# Editing a minibinder against a bacterial VOC family protein

The target was a VOC family protein from bacteria: MKRNLQYEFHHFGIPLQDGRCEGTFSEKAGMLTSDNPGKFKVQWHRFTDDSPLHPLLKTVPHVAFKVDNLSAAIRDEDIILGPYEPIDDYFVAVINDAGVPIELIQTTLTDEELWERARTGKGSLYRK

The starting minibinder had this sequence: GEEEILRLIEKILDRAPDDDMIYSQLKFLKRELRQFFRRADAGADDEDIEDDFKFVMSSIDVIERFAERMKDPELKEMLEELKEKLREYYEERR

All structures and binding effects described here are model predictions, not experimental findings.

## F55W

Phe55, in the binder's third helix, rested against target Ile74. With tryptophan there, the mutant was predicted to bind far worse than the starting design, which remained the running best. No reliable pose emerged. The larger ring may not have fitted against this target helix.

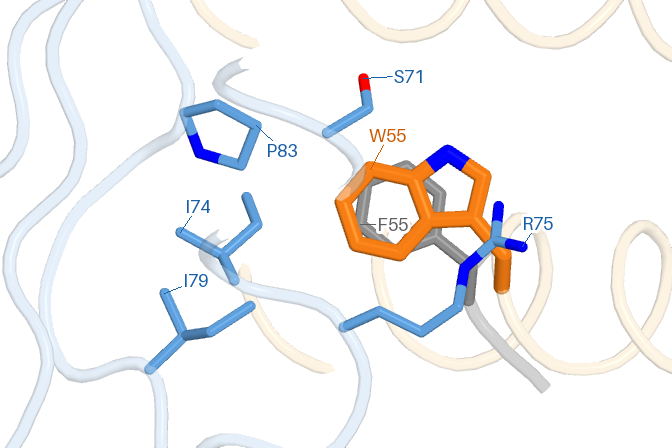
F55W near target Ile74, Arg75 and Pro83, with the old side chain gray, the new one orange and target residues blue. Throughout, dashed lines are the polar contacts of just the one model drawn; the discussion ignores those that don't recur across predictions.

## Q25I and R65Y

Binder Gln25, in the second helix, lay against target Gly82 and Tyr84, while binder Arg65 grazed target Ile79. Replacing them with isoleucine and tyrosine made the modelled interaction much weaker. The complex was too uncertain to interpret, and either edit could have been responsible.

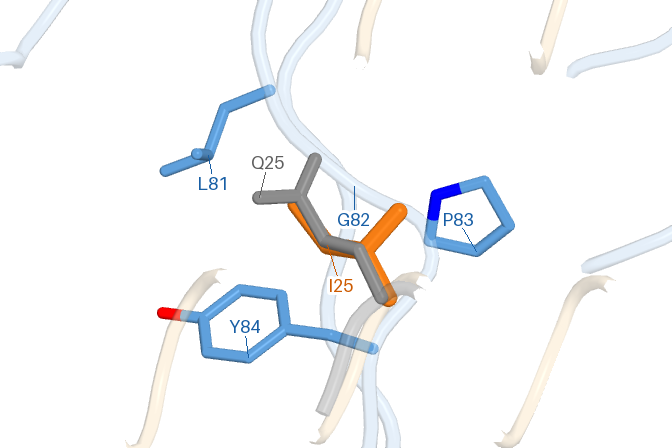
Q25I laid onto the earlier design's pose, beside target Gly82 and Tyr84.

## Q25I and R69M

Q25I was next paired with methionine at binder Arg69, which packed on target Pro52 and hydrogen-bonded to its backbone. This mutant scored far below the running best and had no dependable pose. Methionine cannot replace arginine as a hydrogen-bond donor, although the shared Q25I edit might have sufficed to cause the decline.

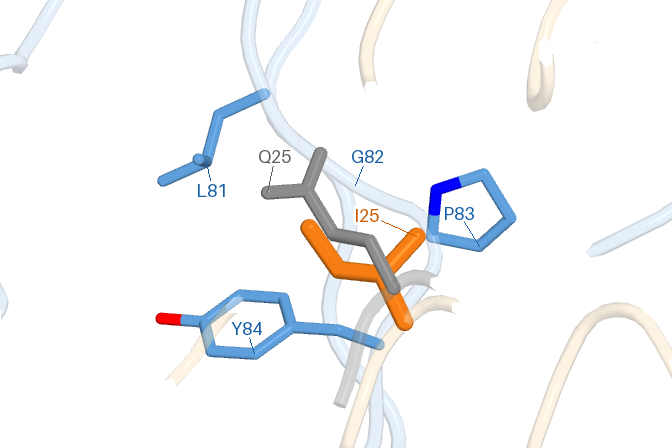
Q25I with target Leu81, Gly82, Pro83 and Tyr84.

## D52Y

Binder Asp52 formed a salt bridge with target Arg75. Tyrosine in its place was predicted to impair binding severely. The binder could not be placed with confidence, plausibly because a bulky neutral ring had replaced the arginine's charged partner.

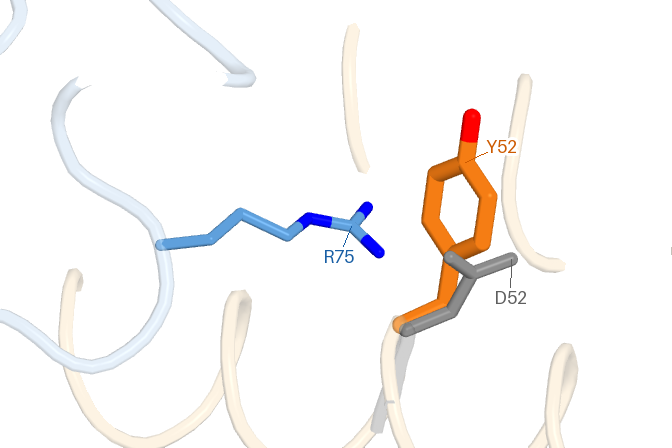
D52Y laid onto the earlier design's pose, near target Arg75.

## D51E and V62K

Binder Asp51, which brushed target Arg75, became glutamate, and binder Val62, which sat on target Ile79 and Leu81, became lysine. The mutant was far inferior by the score and gave no trustworthy complex. A charge on that hydrophobic patch seemed the likelier cause, but neither edit was tested alone.

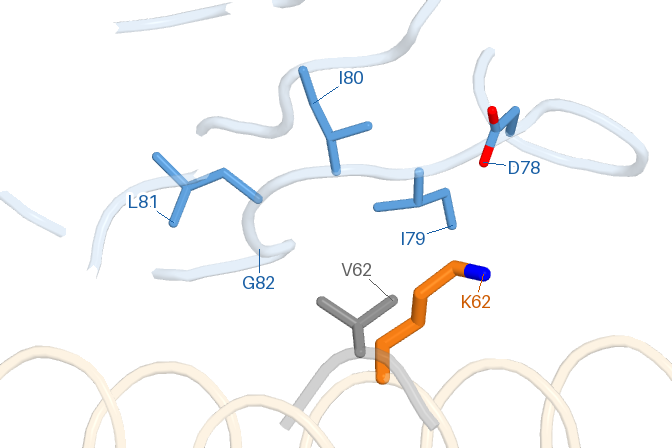
V62K near target Ile79, Ile80 and Leu81.

## F28L and F55L

Leucine replaced both binder Phe28, which packed on target Pro83 and Phe91, and binder Phe55, the partner of target Ile74. The modelled interaction became much weaker, with no clear docking position. Leucine is hydrophobic but lacks a flat aromatic face, so shape probably mattered at one or both sites.

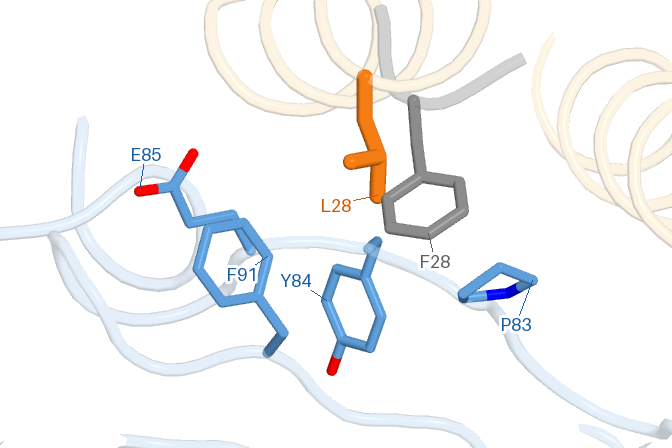
F28L near target Pro83 and Phe91.

## R31M and F55Y

Binder Arg31, in slight contact with target Phe91, became methionine, while binder Phe55, against target Ile74, became tyrosine. The mutant was predicted to bind worse, and its placement was uncertain. Tyrosine's hydroxyl may have suited the hydrophobic contact poorly, though R31M could also have contributed.

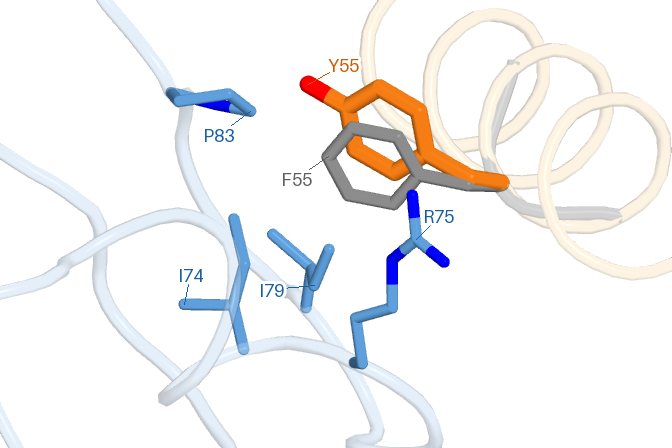
F55Y laid onto the earlier design's pose, near target Ile74 and Arg75.

## D51F and F55Y

F55Y was then combined with phenylalanine at binder Asp51, on the fringe of target Arg75. The pair scored far below the running best, again without a reliable pose. Every replacement of Phe55 had accompanied a decline, suggesting a close fit for phenylalanine, although only tryptophan was tested alone.

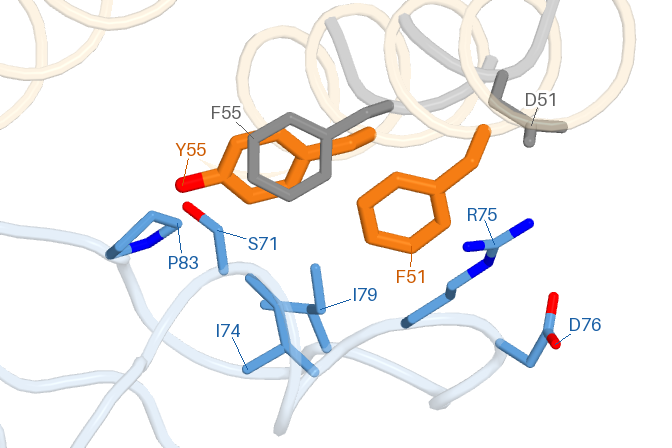
F55Y and D51F near target Ile74, Arg75 and Asp76.

## F66I

Binder Phe66, in the third helix, touched target Pro52 and Leu81. Isoleucine here was predicted to improve binding, and the mutant became the running best. Ile66 kept the contact with Pro52 but no longer packed on Leu81. Losing a contact did not explain the gain; perhaps the smaller side chain let the helix settle more comfortably against the target loop.

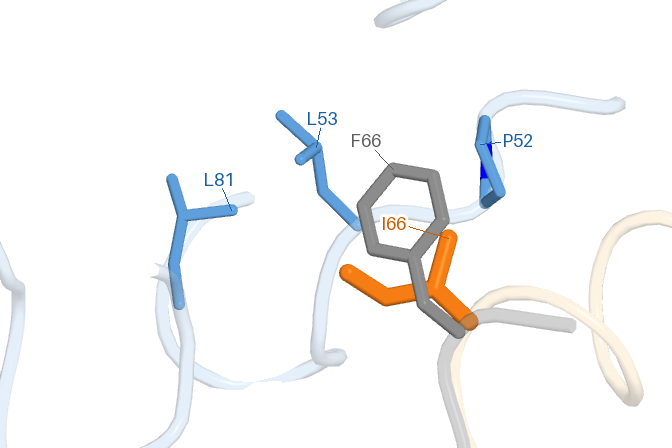
F66I with target Pro52, Leu53 and Leu81.

## D20G and R69K

In the new running best, binder Asp20 skimmed target Lys28, and binder Arg69 lay along target Pro52, Leu53 and His54, still hydrogen-bonded to the Pro52 backbone. With glycine and lysine in their respective places, the modelled interaction got much weaker.

Gly20 had no lasting target contact, and Lys69 retained only the packing on Pro52. Elsewhere, binder Glu32 gained a hydrogen bond to target Ser71, and binder Arg39 approached the like-charged target Arg75. Arginine's broad guanidinium group probably served the Pro52 loop in a way that neither lysine nor methionine could, but glycine may also have loosened the second helix.

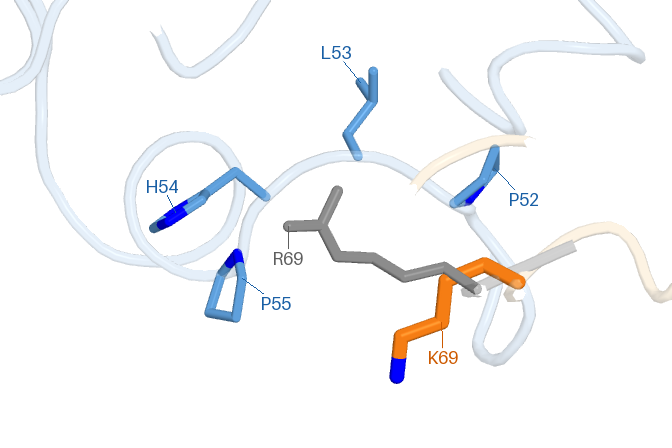
R69K beside target Pro52, Leu53 and His54.

## D14R and F28P

Binder Asp14, in the first helix and without a steady target contact, became arginine. Binder Phe28, the partner of target Pro83 and Phe91, became proline. The mutant was predicted to bind far worse and could not be docked convincingly. Proline was the main suspect, since it removed the aromatic ring and tends to disrupt helices.

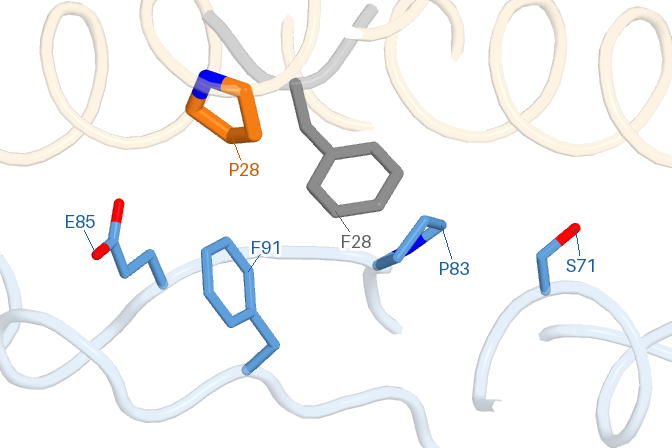
F28P near target Pro83, Glu85 and Phe91.

## D51S

Binder Asp51, at the edge of target Arg75, was changed to serine. The mutant scored about level with the running best and was not carried forward. Ser51 lightly touched target Arg75 and Asp76, and binder Glu32 again hydrogen-bonded to target Ser71. The charge at position 51 thus appeared dispensable, consistent with its marginal contact.

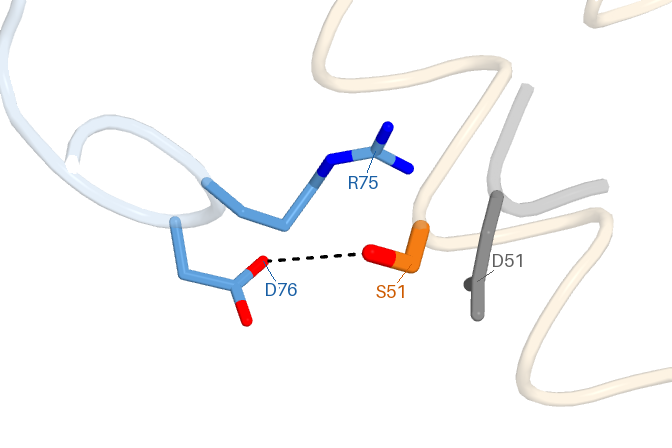
D51S with target Arg75 and Asp76.

## Y23F and D48Q

Neither binder Tyr23 nor binder Asp48 touched the target steadily. With phenylalanine and glutamine in their places, the mutant was superior by the score and became the running best, retaining F66I.

Phe23 still made no steady target contact, and Gln48 only grazed target Arg75. Binder Glu32 gained a hydrogen bond to target Ser71 and a salt bridge with Arg75, although binder Arg39 also came near that positive charge. The salt bridge may have helped, whereas the hydrogen bond had also appeared in mutants that brought no gain. Neither edit could be credited separately.

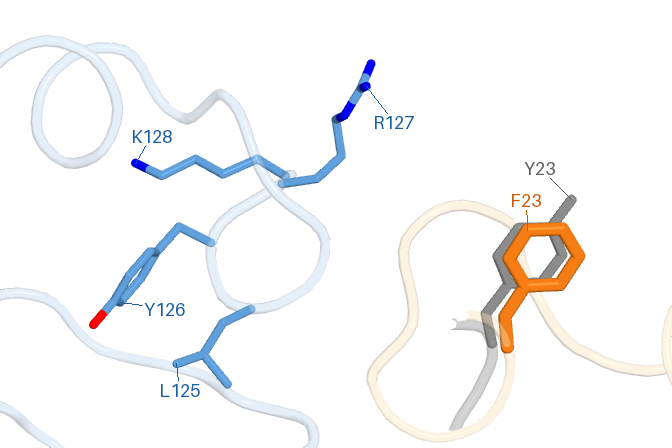
Y23F with target Leu125, Tyr126, Arg127 and Lys128.

## M21S

Binder Met21, in the second helix, now nestled against target Ala29, Leu53 and Tyr84. Serine at this position was predicted to impair binding greatly, and no credible pose remained. A short polar side chain presumably could not fill the hydrophobic space that methionine had occupied.

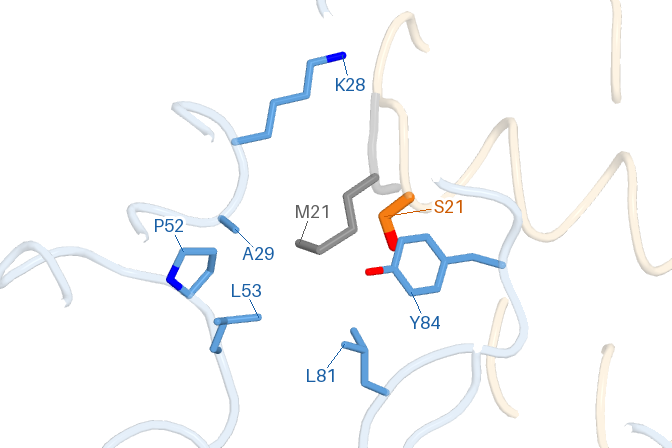
M21S near target Ala29, Leu53 and Tyr84.

## Q25L and E32Y

Binder Gln25 packed on target Gly82 and Tyr84 and by now hydrogen-bonded to the Gly82 backbone. Binder Glu32 engaged target Ser71 and Arg75. Changing them to leucine and tyrosine gave a mutant far inferior by the score, with an unresolved placement. Like isoleucine, leucine cannot hydrogen-bond through its side chain, and tyrosine cannot form a salt bridge. Either loss could have mattered.

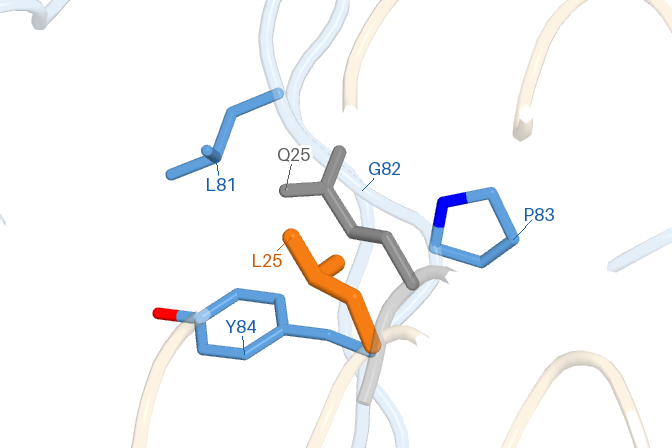
Q25L beside target Gly82, Pro83 and Tyr84.

## D19N and S59L

Binder Asp19, in a loop, lay against target Arg127, and binder Ser59, in the third helix, only just reached target Pro83. With asparagine and leucine there, the modelled interaction got stronger, and both edits entered the running best.

Leu59 packed on target Pro83, while Asn19 left target Arg127 and brushed target Lys28. Binder Phe28 lost a contact with target Tyr84, and binder Glu32 lost its salt bridge with target Arg75, which therefore seemed inessential. Fuller hydrophobic cover of Pro83 was a plausible source of the gain, though the edits were not separated.

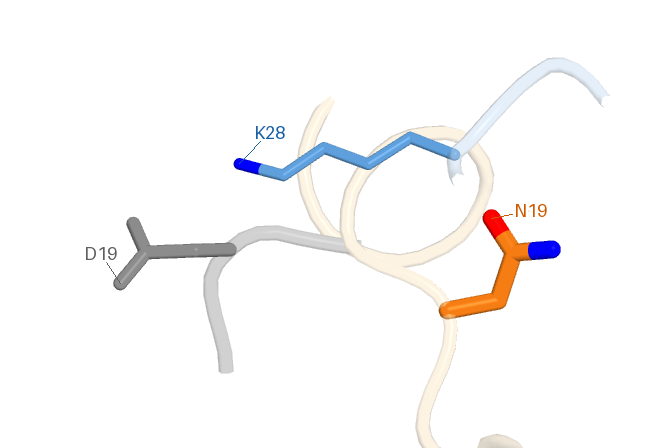
D19N near target Lys28, with the old binder laid onto the new pose.

## The resulting design

The best design overall carried D19N, Y23F, D48Q, S59L and F66I. It was predicted to bind far better than the starting design, with a confidently modelled interface.

Its sequence was: GEEEILRLIEKILDRAPDNDMIFSQLKFLKRELRQFFRRADAGADDEQIEDDFKFVMSLIDVIERIAERMKDPELKEMLEELKEKLREYYEERR

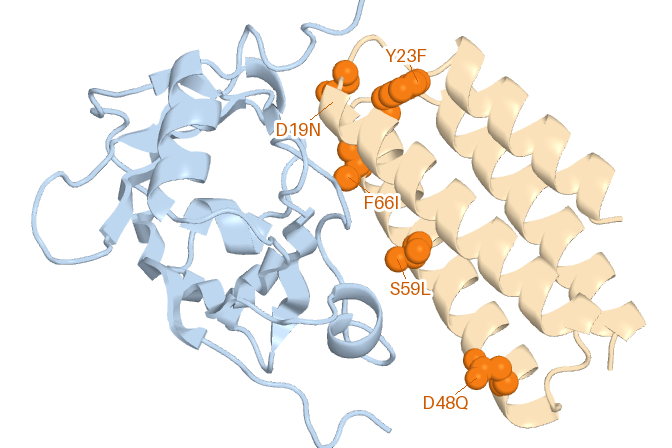
The whole final complex, with the target pale blue, the binder pale orange and side chains that differ from the start as orange spheres.

## What this target wants from a binder

The predictions favored hydrophobic side chains of particular shapes on the binder's second and third helices. Single edits supported a long one at Met21, against target Ala29, Leu53 and Tyr84, phenylalanine over tryptophan at position 55, against target Ile74, and isoleucine over phenylalanine at position 66, against target Pro52. Paired edits less directly supported Phe28 on target Pro83 and Phe91, Leu59 on target Pro83, and Val62 on target Ile79 and Leu81.

Among polar contacts, the clearest predicted preference was for an acid at binder position 52, opposite target Arg75. Binder Gln25 and Arg69, which hydrogen-bonded to the backbones of target Gly82 and Pro52 respectively, also seemed worth keeping, though neither was edited alone. Peripheral binder position 51 tolerated serine.

The predictions argued against shortening Met21, altering the ring at position 55 or replacing the acid at position 52 with a bulky neutral residue. More tentatively, they disfavored charge on the hydrophobic patch, proline within an interface helix and removal of the side chains that hydrogen-bonded to the target's backbone.